# Exploring a minibinder for a Ruficoccus BON domain-containing protein

The target is a BON domain-containing protein from Ruficoccus.

Target sequence: MKATSREQSDLRRLFHDINGEIFLIRGNADLALIGVPGDSKARQQLQDIINHTEKLGIYLRQVQDLYSSKDAIPAERTI

Starting binder: SEDKERLRRRYEYLRAILRAAAAAAGGGDDEEEDEFYEDLPIDPALLSPEQLRQFYQLYRQYEEVLRRLQ

Predicted structure:
């Protein structure tokens, strides 16, 4: 038992909290993007923010996979 | 228009999250409708009260903007 049920619950909540923050960041950037001229620096910066939130989501999922209880049965590192 | 379409899809997903959070019963009534994909999965039952409030604020802003873009 690598993590107790309390530790698993704490980790799951933390991962979810982080997902929630990323969702809010991306959502606010999406919203702001609508009102910004297409060739402005601000539009480019907002698009960069959105792109980085996508990367954060991917990395966070990879971290979740490393610490989930399903990692007690390796996802298949030999492939 | 692509920005508008993306905003509308996220507005609809956000709306579904908030409805599920209000229901609290989240008994696996997954809206299997659209292929509304989301690379940031949100479990409404796990939203903190502060995040839930921020989600509502975002939802209202989305609604207002989409209404103006009509």
């Amino acid at each position: 038992m690598k993590a107790t049920s309390r530790e698993q619950s704490d980790l799951r909540r933390l991962f979810h909290d982080i997902n929630g923050e990323i969702f809010l960041i991306r959502g606010n950037a999406d919203l702001a993007l609508i009102g910004v001229p297409g060739d402005s620096k601000a539009r480019q910066q907002l698009q960069d923010i959105i792109n980085h939130t996508e990367k954060l989501g991917i990395y966070l999922r990879q971290v979740q996979d490393l610490y989930s209880s399903k990692d007690a049965i390796p996802a298949e590192r030999t492939i | 228009s692509e920005d508008k379409e993306r905003l509308r899809r996220r507005y609809e997903y956000l709306r579904a999250i908030l409805r599920a959070a209000a229901a609290a019963a989240g008994g696996g009534d997954d809206e299997e409708e659209d292929e509304f994909y989301e690379d940031l999965p949100i479990d409404p039952a796990l939203l903190s009260p502060e995040q839930l409030r921020q989600f509502y604020q975002l939802y209202r802003q989305y609604e207002e903007v989409l209404r103006r873009l009509q």

Every structure and every verdict on binding here comes from computation, not measurement.

## Trial 1: D43Q, L46M, V65T

Binder loop residues Asp43 and Leu46 touch target His16, while Val65, in the binder's second helix, meets target Leu31 and Ile34. Is binding gained or reduced with D43Q, L46M and V65T?

Neither: predicted binding is about the same, and the start remains the running best. Met46 adds contacts with target Arg12 and Arg13, but Gln43 lacks the old backbone hydrogen bond to His16, so the effects may cancel.

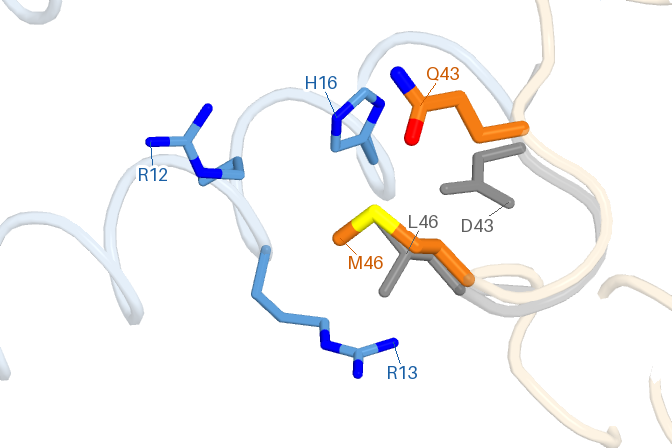
L46M and D43Q (old side chains gray, new orange) beside target Arg12, Arg13 and His16 (blue). Only one of the repeated predictions is pictured each time, with dashes for its possible hydrogen bonds; the text follows the consensus of the predictions, so the two can differ.

## Trial 2: E38D, L40I, V65T

The binder's loop residue Glu38 forms a salt bridge with target Arg26, its strand residue Leu40 covers target Ile22, Phe23 and Arg26, and its Val65 meets target Leu31 and Ile34. Which way does binding move with E38D, L40I and V65T?

Upward, in the prediction, and all three substitutions enter the running best. Ile40 also reaches target Asn19, although Asp38 has no lasting contact and Thr65 keeps only Leu31. Beta-branched isoleucine may suit the strand, but its contribution is not isolated.

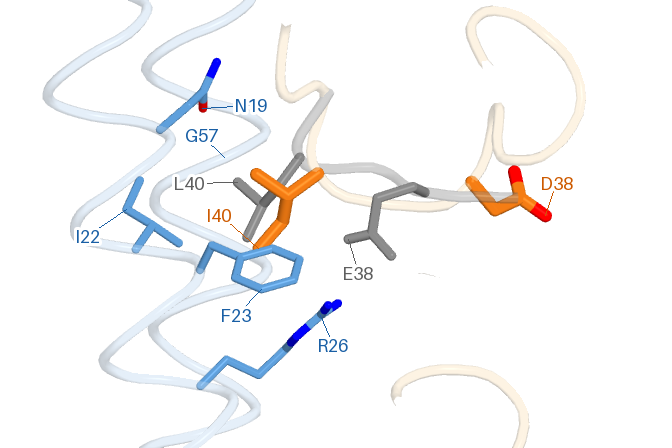
L40I and E38D with target Asn19, Ile22, Phe23 and Arg26.

## Trial 3: R10I, D39G, D43Q

Arg10, in the binder's first helix, pairs with target Asp30 and Glu54. Binder Asp39 pairs with target Arg26, and binder Asp43 hydrogen-bonds to target His16. Do R10I, D39G and D43Q hurt or help?

They hurt predicted binding severely, leaving no reliable placement for the binder. Removing a positive charge beside two acidic residues is a plausible cause.

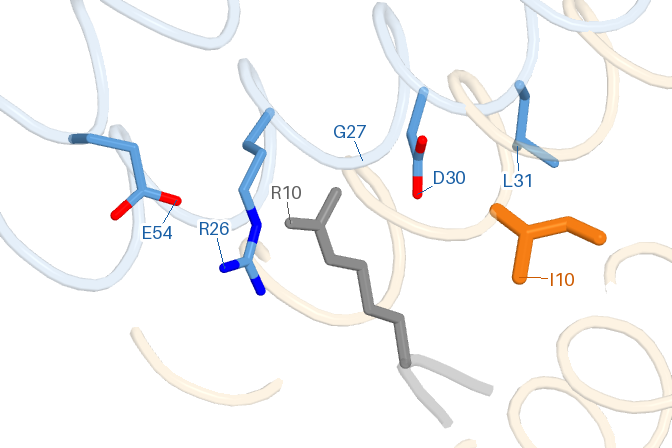
R10I overlaid on the earlier pose, near target Arg26, Asp30 and Glu54.

## Trial 4: I40H, D43K, Q51N

Binder Ile40 lies against target Asn19, Ile22, Phe23 and Arg26, while binder Asp43 and Gln51 hydrogen-bond to target His16 and Asp17, respectively. Would I40H, D43K and Q51N be worth keeping?

No, computed binding falls sharply, and the binder's position becomes uncertain. Polar histidine may fit poorly against the nonpolar Ile22 and Phe23.

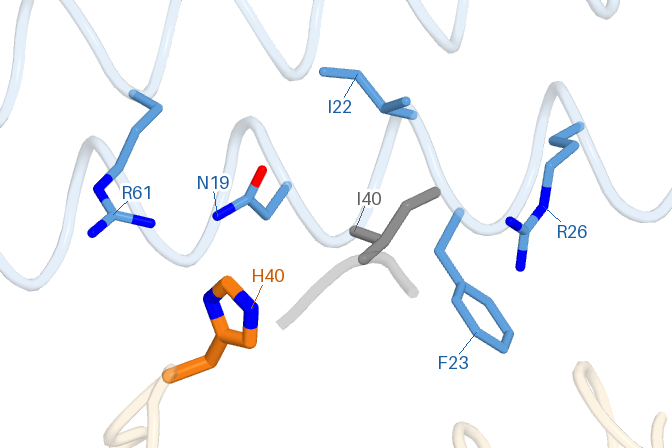
I40H overlaid on the earlier pose, near target Asn19, Ile22, Phe23 and Arg26.

## Trial 5: P41S, L46A, T65Y

Binder Pro41, Leu46 and Thr65 touch target Asn19, His16 and Leu31, respectively. Suppose P41S, L46A and T65Y are introduced: what happens to binding?

It is expected to weaken. Ser41 makes a backbone hydrogen bond to Asn19, Ala46 still touches His16, and Tyr65 moves to target Ile34. Binder Asp39 leaves target Arg26 and approaches target Glu54, so repulsion may contribute.

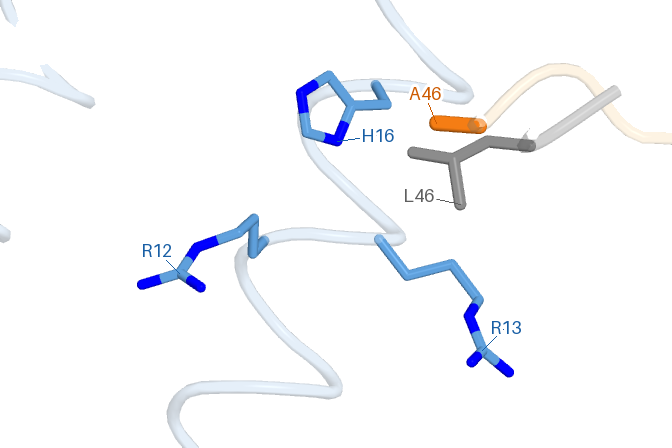
L46A with target Arg12, Arg13 and His16.

## Trial 6: R10F, I40L, L46K

Binder Arg10 pairs with target Asp30 and Glu54, binder Ile40 covers the patch around target Ile22, and binder Leu46 meets target His16. Is binding gained or reduced with R10F, I40L and L46K?

Reduced, by prediction. Phe10 rests on target Phe23, Arg26 and Gly27 but cannot form salt bridges, Leu40 loses steady contact, and Lys46 stays on His16. The aromatic packing probably fails to repay those losses.

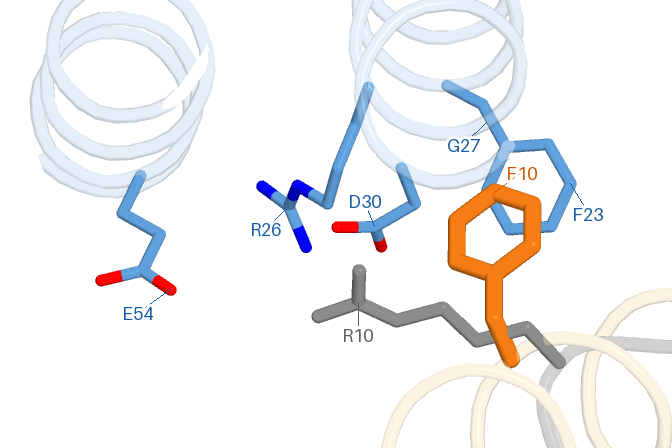
R10F with target Phe23, Arg26, Gly27 and Asp30.

## Trial 7: D39N, D43R, L58A

Binder Asp39 and Asp43 engage target Arg26 and His16, while Leu58, in the binder's second helix, covers target Phe23, Leu24 and Gly27. In which direction do D39N, D43R and L58A take binding?

Steeply downward in the model, and the binder shifts. Arg43 of the binder stays against His16, but Asn39 only grazes target Arg61 and Ala58 hardly reaches Leu24. Losing both nonpolar bulk and a salt bridge may unseat it.

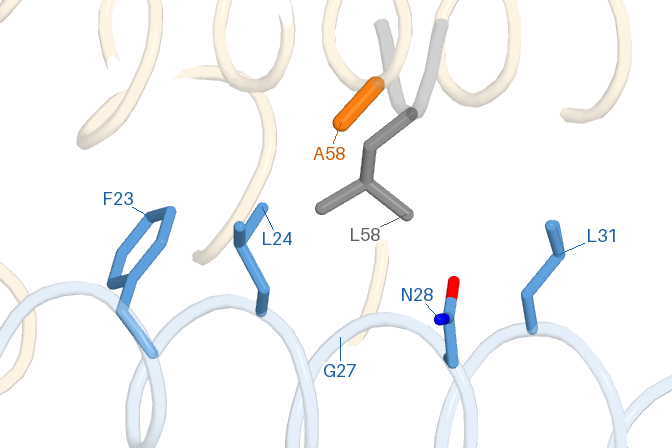
L58A with target Phe23, Leu24 and Gly27.

## Trial 8: D3Q, L7A, R10K

Along the binder's first helix, Asp3 pairs with target Arg43, Leu7 touches target Asp30, and Arg10 bridges to target Asp30 and Glu54. Do D3Q, L7A and R10K hurt or help?

They hurt predicted binding. Gln3 merely brushes the target, Ala7 meets target Ile34, and Lys10 keeps the bridge to Asp30 but not Glu54. Weaker charge pairing is a likely reason.

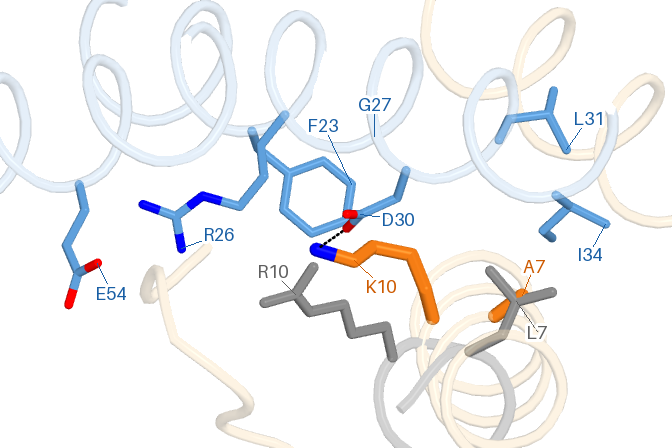
R10K and L7A with target Phe23, Asp30, Ile34 and Glu54.

## Trial 9: R10E, D43F, Q54G

Binder Arg10 pairs with target Asp30 and Glu54, while binder Asp43 and Gln54 contact target His16 and Leu24. Are R10E, D43F and Q54G worth adopting?

No, modelled binding declines greatly. Phe43 holds on to His16, but Glu10 puts a negative charge beside Asp30, and Gly54 scarcely reaches Leu24. Repulsion and a helix loosened by glycine could both matter.

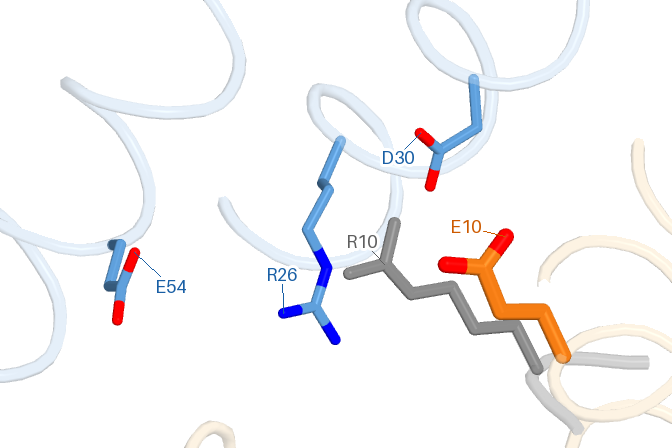
R10E with target Arg26, Asp30 and Glu54.

## Trial 10: D39G, D43Q, L46M

In the binder's loops, Asp39 pairs with target Arg26, and Asp43 and Leu46 contact target His16. What would happen to binding with D39G, D43Q and L46M?

It is predicted to improve, making this the running best. Gly39 gives up the salt bridge, Gln43 rests on His16, and Met46 spans target Arg13 and His16. The last two substitutions brought no net gain in trial 1, so glycine's flexibility or the altered background may matter. Trial 3 also carried D39G and D43Q, which casts suspicion on R10I there, though it lacked L46M too.

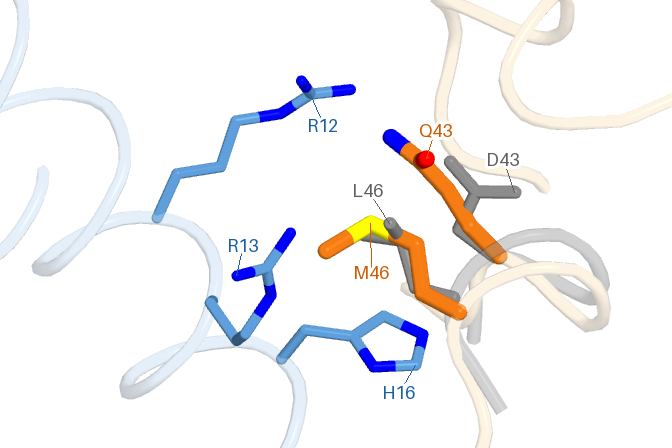
L46M and D43Q with target Arg12, Arg13 and His16.

## Trial 11: E33L, Y37F, Y62I

Binder Glu33 has no lasting contact, and binder Tyr37 touches target Phe23. Binder Tyr62 lies on target Gly27 and Leu31, hydrogen-bonding to the glycine's backbone. Is binding gained or reduced with E33L, Y37F and Y62I?

Greatly reduced in the prediction, with no dependable bound arrangement. Glycine leaves room on the target helix that tyrosine can fill, and isoleucine, shorter and without a hydroxyl, may be a poor replacement.

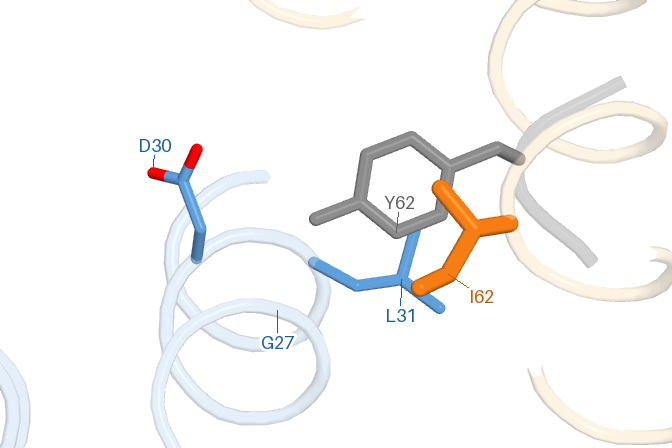
Y62I overlaid on the earlier pose, near target Gly27, Asp30 and Leu31.

## Trial 12: L47F, Q51R, F55P

Binder Leu47 makes no steady contact. In the binder's second helix, Gln51 hydrogen-bonds to target Asp17 and Glu21, and Phe55 covers target Gly20, Phe23 and Leu24. Which way does binding go with L47F, Q51R and F55P?

Far downward, as computed, and the binder cannot be placed with confidence. Proline removes an aromatic contact and probably distorts the helix, though the other substitutions may share the blame.

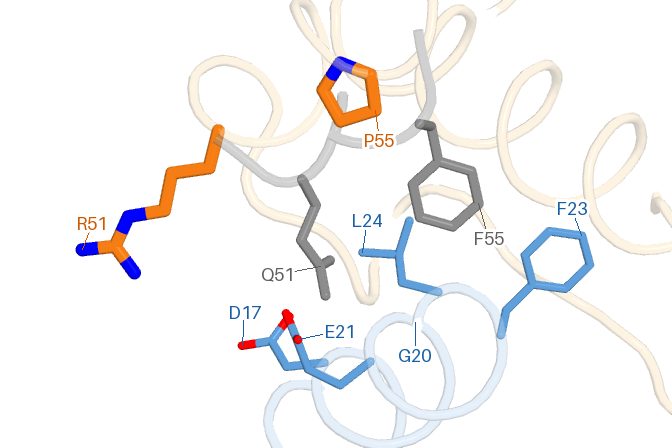
F55P and Q51R overlaid on the earlier pose, near target Asp17, Gly20, Glu21, Phe23 and Leu24.

## Trial 13: M46V, L47F, Y62R

Binder Met46 touches target Arg13 and His16, binder Leu47 has no regular partner, and binder Tyr62 covers target Gly27 and Leu31. Do M46V, L47F and Y62R hurt or help?

They hurt predicted binding badly, and no trustworthy complex emerges. Arginine may bury a charge on a nonpolar surface, and valine lacks methionine's reach.

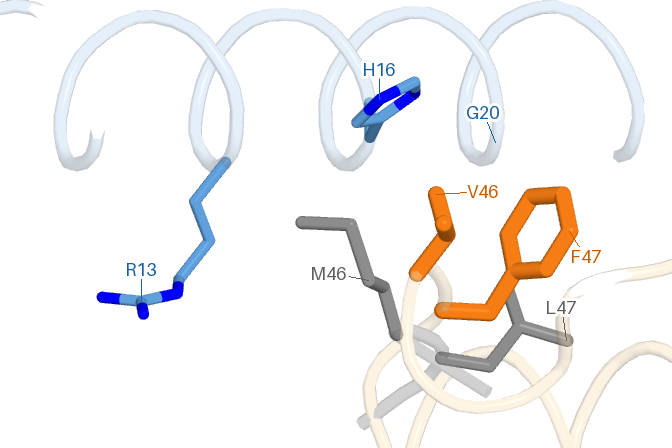
M46V and L47F with target Arg13, His16 and Gly20.

## Trial 14: D3E, D38H, L47P

Binder Asp3 pairs with target Arg43, binder Asp38 now pairs with target Arg26, and binder Leu47 lacks a stable contact. Would D3E, D38H and L47P be worth keeping?

No, expected binding drops steeply, and the pose is unresolved. Histidine would probably forfeit the Arg26 salt bridge, while proline may reshape its loop.

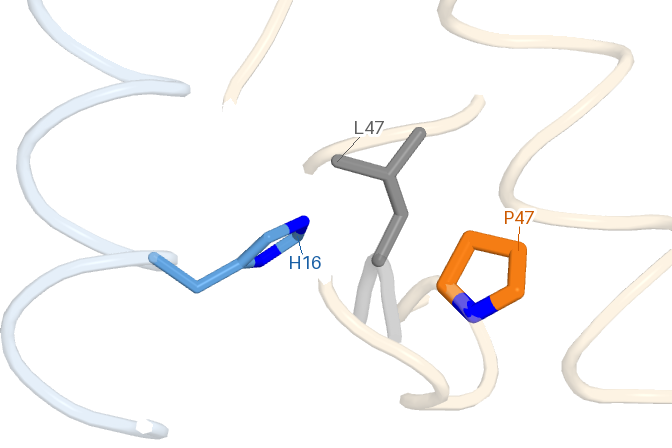
L47P overlaid on the earlier pose, near target His16.

## Trial 15: I17E, D38E, Q43Y

Binder Ile17, Asp38 and Gln43 engage target Phe23, Arg26 and His16, respectively. Suppose I17E, D38E and Q43Y go in: how does binding respond?

It is predicted to weaken greatly. Tyr43 stays on His16, but Glu17 loses contact, Glu38 only skims Arg26, and binder Ile40 leaves target Ile22 and Phe23. A new charge beside this nonpolar cluster may disrupt it.

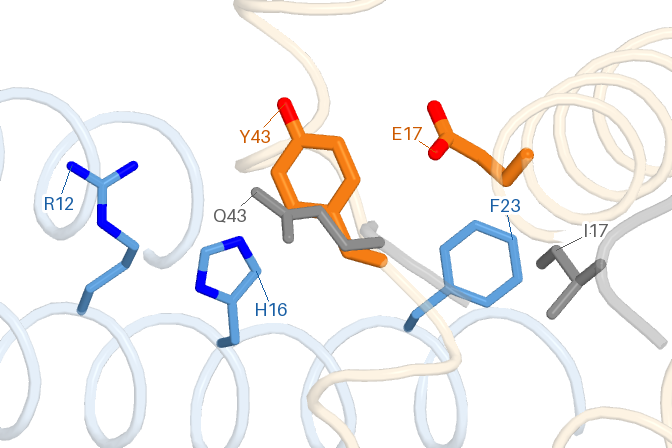
Q43Y and I17E with target Arg12, His16 and Phe23.

## Trial 16: D3E, R10E, E32D

Binder Asp3 and Arg10 pair with target Arg43 and Asp30, and binder Glu32 makes a backbone hydrogen bond to target Arg12. Is binding gained or reduced with D3E, R10E and E32D?

Reduced, in the model. Glu3 keeps its salt bridge, Asp32 loses contact, and Glu10 sits against Asp30. As in trial 9, like charges probably repel.

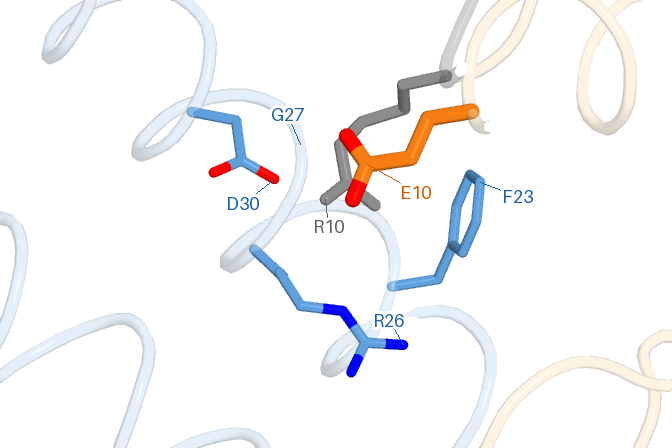
R10E with target Phe23, Arg26, Gly27 and Asp30.

## What this target wants from a binder

The best design overall comes from trial 10. It carries E38D, D39G, L40I, D43Q, L46M and V65T, and is predicted to bind far better than the start, with a confidently modelled interface.

Final binder: SEDKERLRRRYEYLRAILRAAAAAAGGGDDEEEDEFYDGIPIQPAMLSPEQLRQFYQLYRQYEETLRRLQ

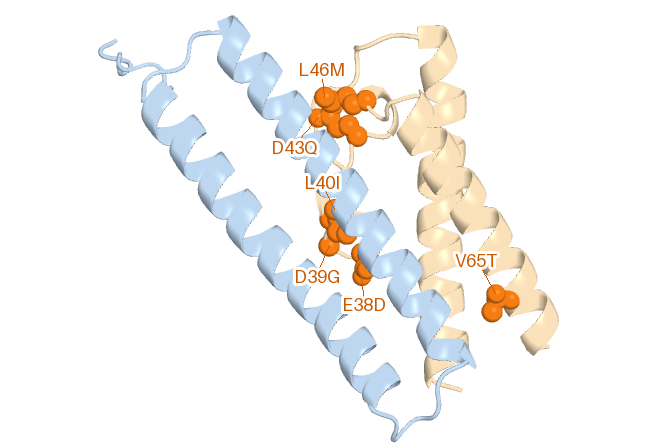
The final complex, with the target pale blue, the binder pale orange and side chains that differ from the start as orange spheres.

Because substitutions came in groups, preferences at single positions are inferences. The predictions favor nonpolar cover for target Phe23, supplied by binder residues including Ile17, Tyr37, Ile40 and Phe55. They also favor large side chains over the target's helical glycines: binder Phe55 over Gly20, and binder Leu58 and Tyr62 over Gly27.

Around this core, they favor complementary charges, with binder Arg10 facing target Asp30, binder Asp38 facing target Arg26, and binder Asp3 facing target Arg43. Every variant replacing Arg10 fares worse, even the one with lysine. In the binder's loops, the favored combination is a flexible Gly39 with uncharged Gln43 and Met46 beside target His16.

The predictions argue against an acidic residue at binder position 10, charged or shortened side chains in the nonpolar core, and proline in the second helix or the loop leading into it.